# Fitting a nanobody to a bacterial NAD(P)-binding domain-containing protein

A phenylalanine, set in a loop between an isoleucine and an aspartate, marks the site considered here on a bacterial NAD(P)-binding domain-containing protein. Its loop offers a binder both nonpolar surface and backbone hydrogen bonds, and hydrophobic helical residues make up much of the remaining site. Every structure and effect on binding described below is predicted by computation rather than measured.

The target sequence is: MTKVLVVGASGATGRLLVQALLNRGLNVVAIVRSPEKISEALRQHTNLQIVCANLLELSETEMVQHVSPCSAIASCLGHNMTWSGIYGQPRWLVTDAIRLLCDAIKANQTQTSTKVVLMNTAGNRNRDLPERISLAQKCIIWLIRALLPPHADNEQAADYLRTEIGQNNPNIEWSVVRPDTLTHEAQVSEYEVHPSPVRSAIFDAGSTSRINVSHFMANLMTDDDLWNKWKGQMPVIYNKSFENKP

The starting nanobody is: QVQLVESGGGLVQAGGSLRLSCAASGFIPGILVMAWFRRAPGKEREFVAAIFSIGDLTYYADSVKGRFTISRDHAKNTVSLQMNSLRPEDTAVYYCAANDPGQSIGISERAMHYWGQGTRVTVSA

Predicted complex (target, then binder):
Amino acid sequence: MTKVLVVGASGATGRLLVQALLNRGLNVVAIVRSPEKISEALRQHTNLQIVCANLLELSETEMVQHVSPCSAIASCLGHNMTWSGIYGQPRWLVTDAIRLLCDAIKANQTQTSTKVVLMNTAGNRNRDLPERISLAQKCIIWLIRALLPPHADNEQAADYLRTEIGQNNPNIEWSVVRPDTLTHEAQVSEYEVHPSPVRSAIFDAGSTSRINVSHFMANLMTDDDLWNKWKGQMPVIYNKSFENKP
Amino acid sequence: QVQLVESGGGLVQAGGSLRLSCAASGFIPGILVMAWFRRAPGKEREFVAAIFSIGDLTYYADSVKGRFTISRDHAKNTVSLQMNSLRPEDTAVYYCAANDPGQSIGISERAMHYWGQGTRVTVSA
């Protein structure tokens, strides 16, 4: 039975991902600071193990113990949208978490690779591909990076996987999922996946429901053909039908 | 919860001026963009103008550039739209909007997560 570690599991997308993995018959380890944010029904699932901890404060030994039985790791971490979450510590929550998890994978010294799936954003470029953006979009993204630390953190987390882990790491394979504007929908719906954005996240954003993000991430970790298609890439996901705003 | 309340709409003759105001209340840390959109009768809602929270960087739709000015009062947490040289084509319900930077970073309609109820502007010939 495959075991998956999920960080950011108490967040809106993370909770949906945990449910999607459990529905596929997987064992899930969720590291959360606030286990009460996970629904009671989900907390009672026999295949879910909840670890109440601050991920960034775990010792190396503790981290390796949590990571070692897992064949895949998913991060749905994001900064709280409070003044302290945006401008306070930890400034590099997403980056530091992914780095610590990858360090634990390397320390585990298994002969098989571990899958790492990072939730990110369509506003971030895959610099390994010729992703065209206008000069105006470049300027706005520069401003956002300078003024919004959580965006800079998301960029650096993806850059860590792309440049420091790379394509040829013997222990780690990765994929970075890039939704556009996140929405809440009750059910999985049709979505499309592209290697690069086909819409401007700044001027012509599409929408991606959190449940579709969780569905795609769960499929990446459980479908070897899909994994082989998207490993080492940063797929962009859009709902095929966009909900209109009032 | 973030709430946006527009004011300043009304009836004005072509060539006239009107100033719209949008007051933001509730907890809104990290709002990156505040913007105005409008919906004319029988048409889809369209972008009018946006202003970023820091640096007061602004963007305007081509149809209003040079006539409309968006500005922000950081102390009062309000955004204003000064509309000059109004035309009958500017008749619409005007909506104030703001993004949630945890969910989007853009200025398009789909990037906005908080919306006001709208204020009606009528420009008579």
């Amino acid at each position: 039975m495959t075991k998956v570690l999920v960080v950011g599991a108490s967040g809106a997308t993370g909770r949906l991902l945990v449910q999607a993995l459990l529905n596929r018959g997987l064992n899930v380890v969720a590291i959360v600071r606030s286990p009460e944010k996970i629904s009671e029904a989900l907390r009672q699932h026999t295949n879910l193990q909840i670890v109440c901890a601050n991920l960034l404060e775990l010792s190396e030994t503790e981290m390796v113990q949590h990571v070692s039985p897992c064949s895949a790791i998913a991060s749905c971490l994001g900064h709280n949208m409070t003044w302290s979450g945006i401008y306070g510590q930890p400034r590099w929550l997403v980056t530091d978490a992914i780095r610590l998890l990858c360090d634990a994978i390397k320390a585990n010294q298994t002969q098989t690779s571990t899958k790492v799936v990072l939730m990110n954003t369509a506003g971030n470029r895959n610099r390994d591909l010729p992703e065209r953006i206008s000069l105006a979009q470049k300027c706005i993204i520069w401003l956002i990076r300078a003024l919004l630390p959580p965006h800079a953190d998301n960029e650096q987390a993806a850059d860590y996987l792309r440049t420091e882990i790379g394509q040829n790491n013997p222990n780690i394979e990765w994929s970075v999922v890039r939704p556009d504007t996140l929405t809440h929908e009750a059910q999985v719906s049709e979505y499309e996946v592209h290697p690069s954005p086909v819409r401007s996240a700044i001027f012509d954003a599409g929408s991606t429901s959190r449940i579709n993000v969780s569905h795609f991430m769960a499929n990446l970790m459980t479908d070897d053909d899909l994994w082989n298609k998207w490993k080492g890439q940063m797929p962009v996901i859009y709902n095929k039908s966009f909900e209109n705003k009032p | 919860q973030v709430q946006l309340v527009e004011s300043g709409g009304g009836l004005v003759q072509a060539g006239g001026s009107l100033r719209l105001s949008c007051a933001a209340s509730g907890f809104i840390p990290g709002i990156l963009v505040m913007a105005w959109f409008r919906r004319a009768p029988g048409k889809e809602r369209e972008f009018v103008a946006a202003i970023f929270s820091i640096g007061d960087l602004t963007y305007y739709a081509d149809s209003v550039k040079g006539r409309f000015t968006i500005s922000r009062d950081h102390a009062k947490n309000t955004v204003s739209l000064q509309m000059n040289s109004l035309r009958p084509e500017d008749t619409a319900v005007y909506y104030c909007a703001a993004n949630d930077p945890g969910q989007s970073i853009g200025i398009s309609e789909r990037a906005m997560h908080y919306w006001g109820q709208g204020t009606r502007v009528t420009v008579s010939a």

Numbering is sequential along each chain and follows no antibody scheme. At the start, the binder's CDR3 runs along the loop bearing that phenylalanine, F203, while CDR2 rests on the target helix spanning I140 to L147 and CDR1 meets target T82 and W83. Each round changes the parent, the best design so far, and is judged against it.

## The F203 loop and its surroundings

Round 1 makes Q103L and S108P in CDR3, a pair predicted to be helpful. L103 keeps the backbone hydrogen bond to target L182 and adds nonpolar contact with it. P108 gives up the serine's hydrogen bonds to target I202 and A205 but lies against F203 and D204. Binder I105 also reaches target A201, and binder I54 gains L143 and I144. Proline may steady the loop by restricting its backbone, although neither change can be credited alone. Both are carried forward.

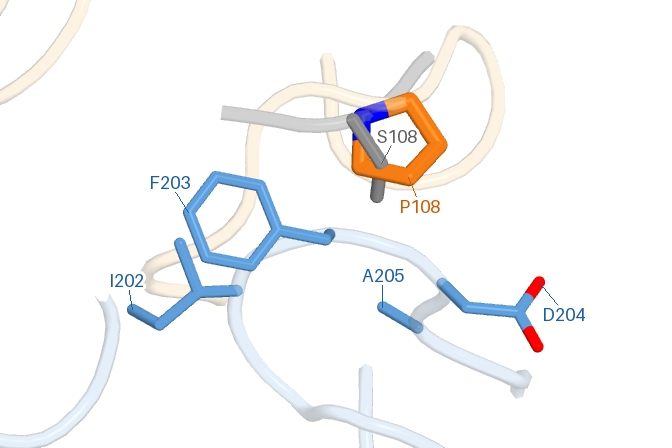
S108P beside target I202, F203, D204 and A205, with the old side chain in gray, the new one in orange and the target's residues in blue. Each close-up shows one of several predicted models, with close polar atoms joined by dashes; a bond that most other predictions lack is treated as absent in the text.

In round 2, F27V in CDR1 and Y59L in CDR2 are together predicted to be harmful. F27 rests on target T82 and W83, whereas valine finds no steady partner. Y59 bridges target I140 and F203, which leucine only grazes. Losing aromatic surface at both places is a plausible cause, and a new salt bridge from binder R110 to target D204 does not compensate. The parent stays.

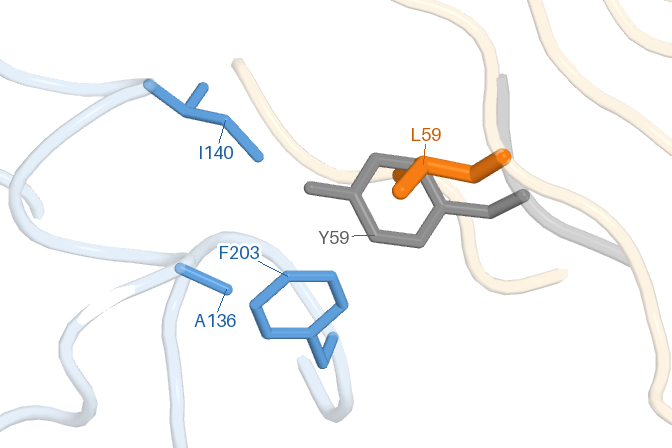
Y59L with target A136, I140 and F203.

Round 3 combines G30S in CDR1 with I54V in CDR2 and is predicted to be helpful. Serine settles against target I86, which glycine hardly reaches. Valine, one carbon smaller than isoleucine, keeps the contacts with target L143, I144 and L147. The visible gain is at position 30, but the two contributions cannot be separated. Both changes enter the parent.

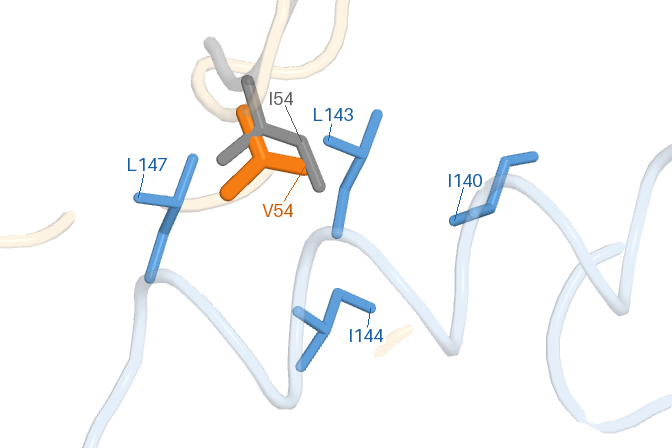
I54V beside target I140, L143, I144 and L147.

D56G in CDR2 and P108T in CDR3, the changes of round 4, are predicted to be very harmful. Position 56 has no steady target contact before or after. T108 still meets target F203 and D204 but loses A205, which the parent's proline now touches. Binder V54, I105 and R110 also lose contacts. This wider loosening would fit a role for proline in shaping CDR3, though a flexible glycine in CDR2 could contribute. Neither change is kept.

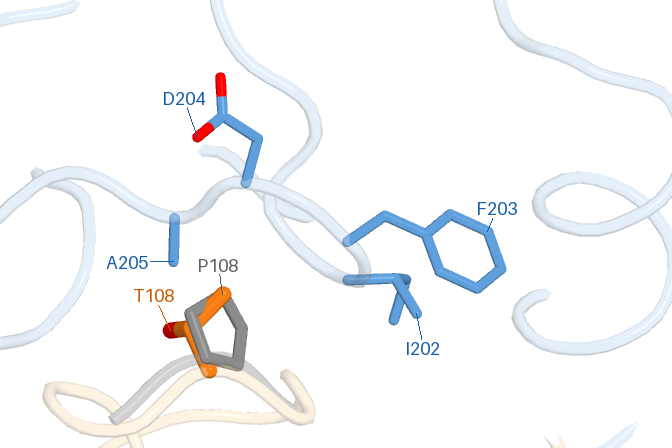
P108T with target I202, F203, D204 and A205.

## Where CDR3 meets the target backbone

Round 5 introduces L103W and S104T in CDR3, with an effect predicted to be strongly harmful. W103 loses the backbone hydrogen bond to target L182 and merely brushes N154, while T104 stays against T181. Binder L32 and V54 leave target I144, and binder I105 leaves A201. The bulky indole, the branched threonine or both may displace the loop. The parent is retained.

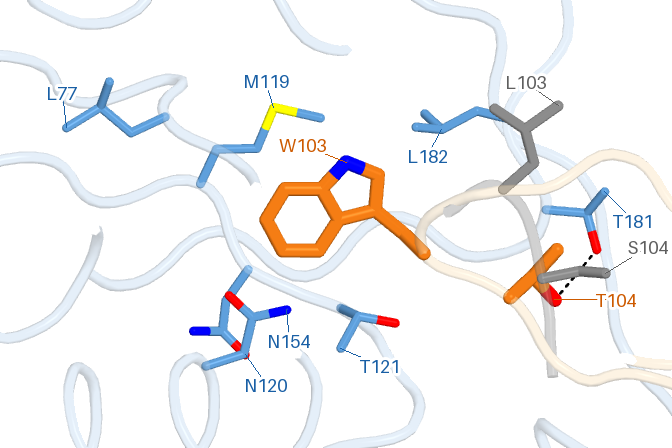
L103W and S104T among target residues including N154, T181 and L182.

For round 6, P29L in CDR1 accompanies I107L in CDR3, and the pair is predicted to be very harmful. In the parent, P29 lies on target T82 and W83, while I107 bonds to the backbone of target I202 and leans on F203. The variant cannot be placed reliably on the target, so there are no new contacts to interpret. It is discarded.

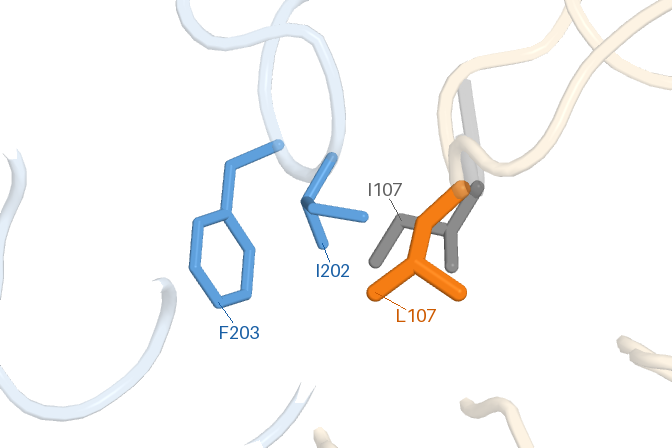
I107L beside target I202 and F203.

## The hydrophobic surface around L148

Round 7 makes the single CDR3 change P101F, which is predicted to be very helpful. Proline only skims target M81 and L148, whereas phenylalanine sits against both and against P150. These nonpolar residues suit an aromatic ring, and covering them probably explains the gain. Binder V54 also reaches L148, and binder S104 forms a hydrogen bond to target T181. F101 is carried forward.

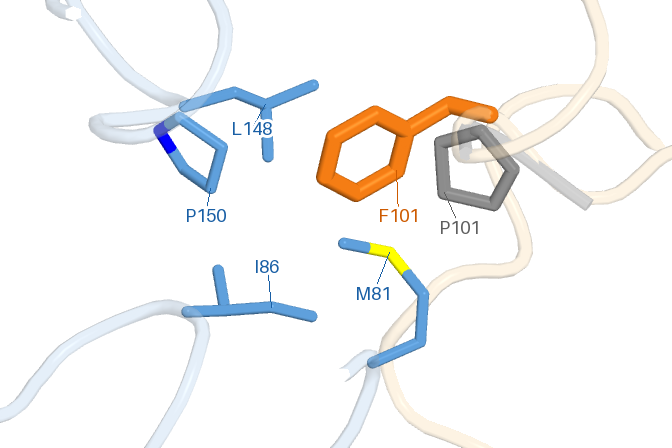
P101F with target M81, I86, L148 and P150.

Round 8 places two glycines in CDR3, F101G and P108G, and is predicted to be severely harmful. G101 retains only a faint contact with target M81, and G108 scarcely meets I202 and F203. The backbone bond from binder L103 to target L182 also disappears. Losing the ring probably accounts for part of the damage, given round 7, and a more flexible loop may add to it. The parent stands.

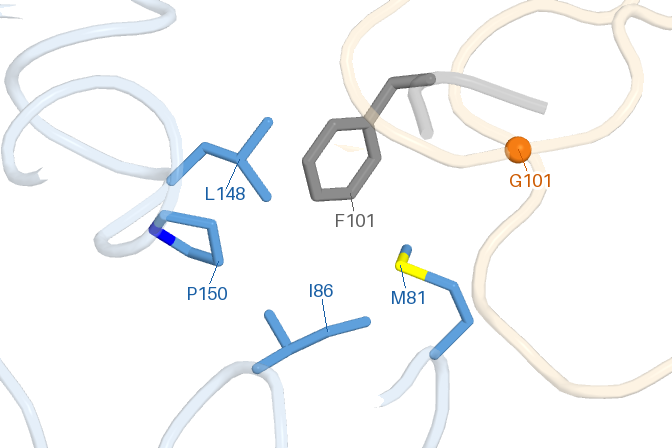
F101G with target M81, I86, L148 and P150.

V54W, made alone in CDR2 in round 9, is predicted to be very harmful. Tryptophan touches target L143, I144 and L147, as valine does, but loses L148 despite its greater size. The salt bridge from binder R110 to target D204 appears again. These modest differences only partly explain the outcome, but the helix face seems to suit a compact aliphatic group better than a broad ring. Valine remains.

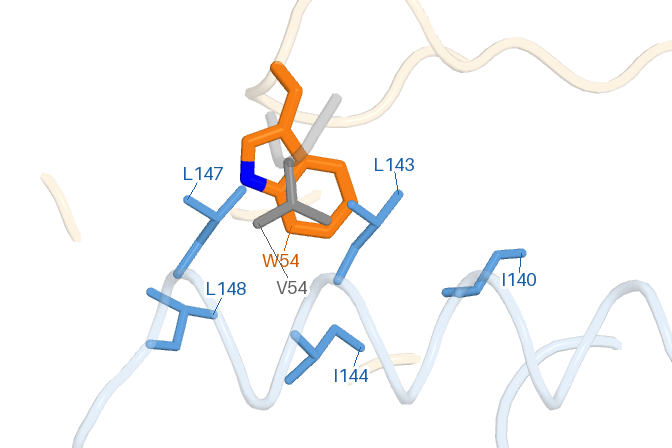
V54W beside target I140, L143, I144, L147 and L148.

## The T181 strand and the M81 loop

In round 10, S104Q in CDR3 is predicted to be strongly harmful. The parent's serine lies against target T181 and hydrogen-bonds to it. With glutamine, no dependable arrangement of the complex emerges. A longer polar side chain may not fit where the short hydroxyl does, although no contacts are available to confirm this. The change is dropped.

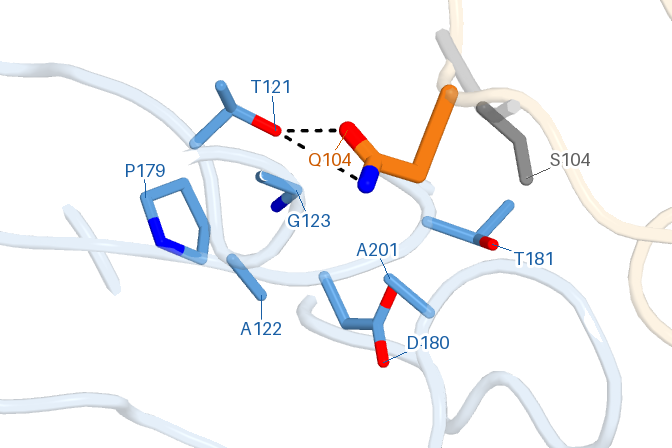
S104Q among target residues including G123, D180, T181 and A201.

Round 11 tries S30D in CDR1, a change predicted to be harmful. In this parent S30 touches target M81, and aspartate does too, so the contacts do not explain the difference. One possibility is the cost of drawing a charged group out of water beside a nonpolar methionine. Serine is kept.

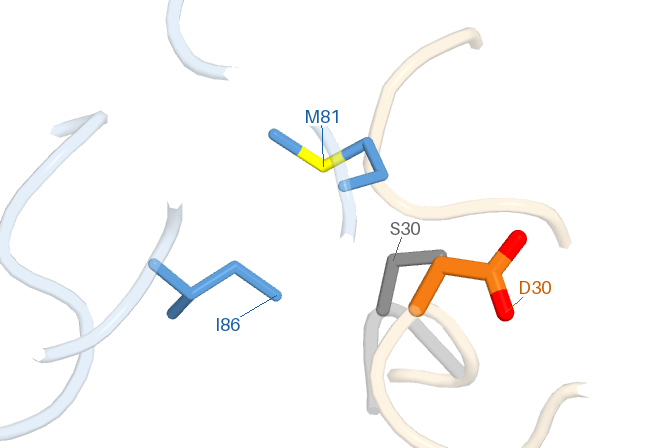
S30D with target M81 and I86.

The CDR3 changes of round 12, G102A and S104N, are predicted to be very harmful. Alanine makes firmer contact with target M81, and asparagine preserves the hydrogen bond to T181. The losses lie elsewhere: binder I105 and G106 give up their packing and backbone bond, respectively, with target A201, and binder L57 leaves I140. Extra bulk at either position may push CDR3 out of alignment. The parent is unchanged.

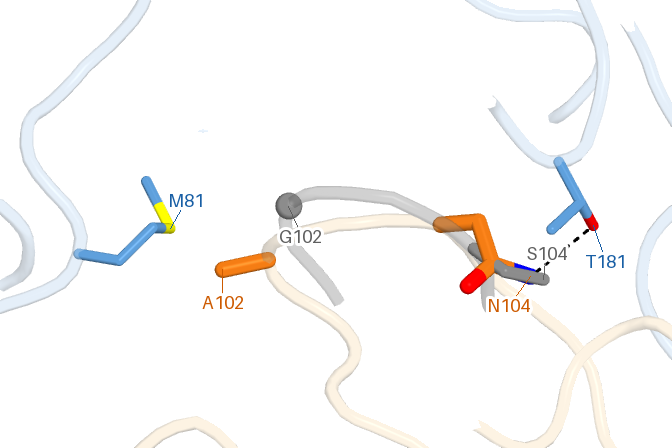
S104N and G102A with target M81 and T181.

## Side chains facing I202, L182 and I140

Round 13 makes I107L on its own, and it is predicted to be severely harmful. Leucine keeps the backbone bond to target I202 and the contact with F203, and even adds packing against I202. However, binder I105 and G106 again part from target A201, and binder P29 from I86. Isoleucine branches closer to the backbone than leucine, which may help position its neighbours. This change could also suffice to explain round 6, leaving the effect of P29L unknown. Isoleucine stays.

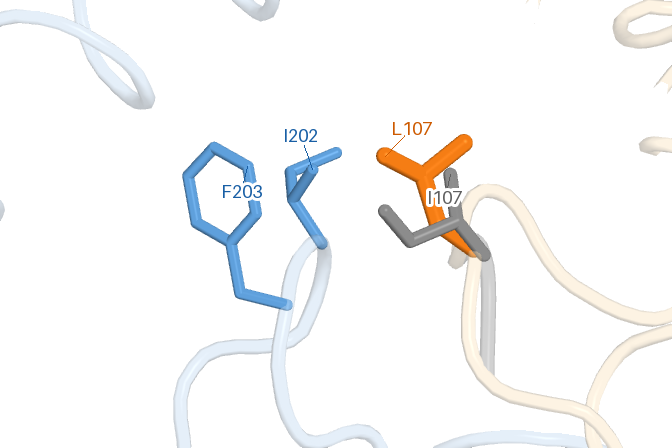
I107L with target I202 and F203.

L103G, in round 14, is predicted to be harmless, leaving the design about level with the parent. Glycine maintains the backbone bond to target L182, the leucine's only steady contact in this parent, so the side chain appears dispensable. The binder's framework residue R45 gains hydrogen bonds to the backbone of target K245 and P246. With no clear benefit, the change is not adopted.

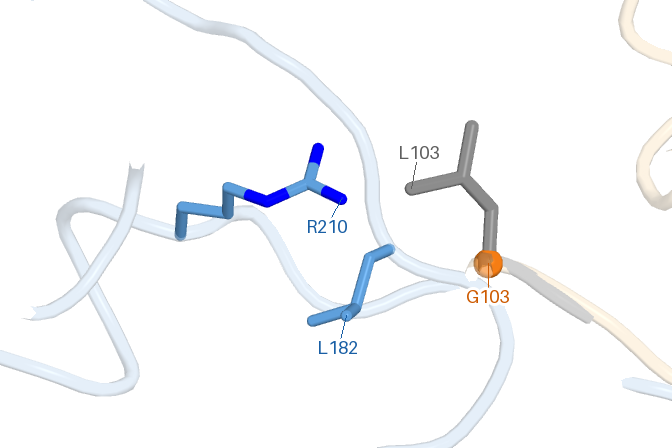
L103G beside target L182 and R210.

Round 15 pairs L57Y in CDR2 with E109Y in CDR3, a combination predicted to be very harmful. The parent's L57 rests on target I140, and its E109 only grazes K245. The variant has no trustworthy placement, so the damage cannot be traced to either tyrosine. Both are set aside.

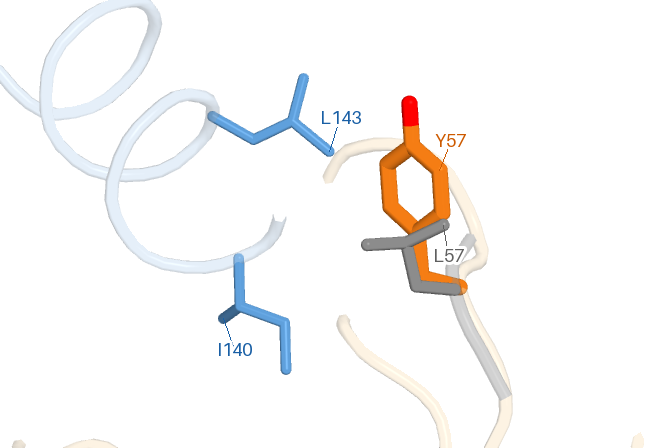
L57Y beside target I140 and L143, with the variant laid onto the parent's pose.

In round 16, L103F is predicted to be harmless, with no appreciable gain. Phenylalanine preserves the backbone bond to target L182 and adds contact with R210. Since glycine, leucine and phenylalanine fare alike, and the tryptophan variant of round 5 loses this bond, the backbone seems to matter more here than the side chain. The parent keeps leucine.

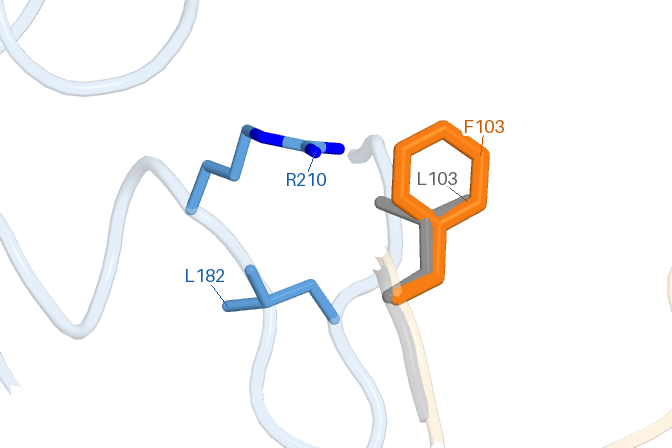
L103F beside target L182 and R210.

## The interface as a whole

The best design is the one formed in round 7, carrying G30S, I54V, P101F, Q103L and S108P. It is predicted to be far better than the starting nanobody, and its interface is modelled with confidence.

Its sequence is: QVQLVESGGGLVQAGGSLRLSCAASGFIPSILVMAWFRRAPGKEREFVAAIFSVGDLTYYADSVKGRFTISRDHAKNTVSLQMNSLRPEDTAVYYCAANDFGLSIGIPERAMHYWGQGTRVTVSA

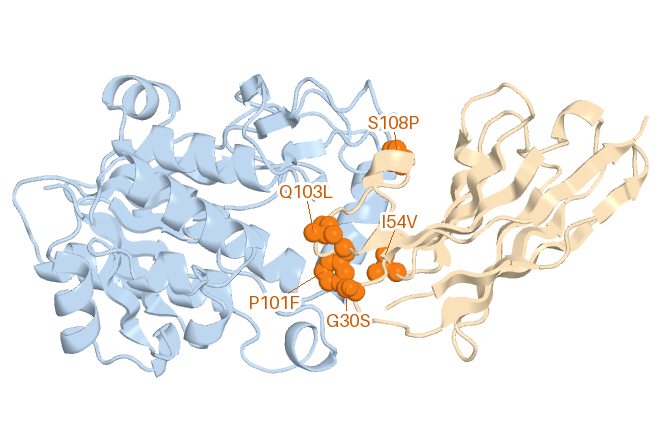
The whole final complex, with the target in pale blue, the binder in pale orange and the side chains that differ from the start as orange spheres.

The predictions favor a binder that covers the target's nonpolar surfaces while holding CDR3 against its backbone. The clearest single gain is phenylalanine at binder position 101, over target M81, L148 and P150. Binder positions 103, 106 and 107 supply backbone hydrogen bonds to target L182, A201 and I202, respectively. Position 103 accepts varied side chains when its bond survives, whereas 104 does best with a small serine beside target T181, and 107 with isoleucine against F203. Binder I105 should stay on target A201, a contact lost in several harmful rounds.

Around this core, the predictions favor a compact aliphatic residue at binder position 54 and uncharged serine over aspartate at 30. Proline at 108 and aromatic residues at 27 and 59 are also favored, though only on the evidence of paired changes. The changes to avoid are a large ring at 54, a longer side chain at 104, leucine at 107 and glycines at 101 and 108 together. A new contact is not enough in itself: the salt bridge from binder R110 to target D204 arises only in variants predicted to bind worse than their parent.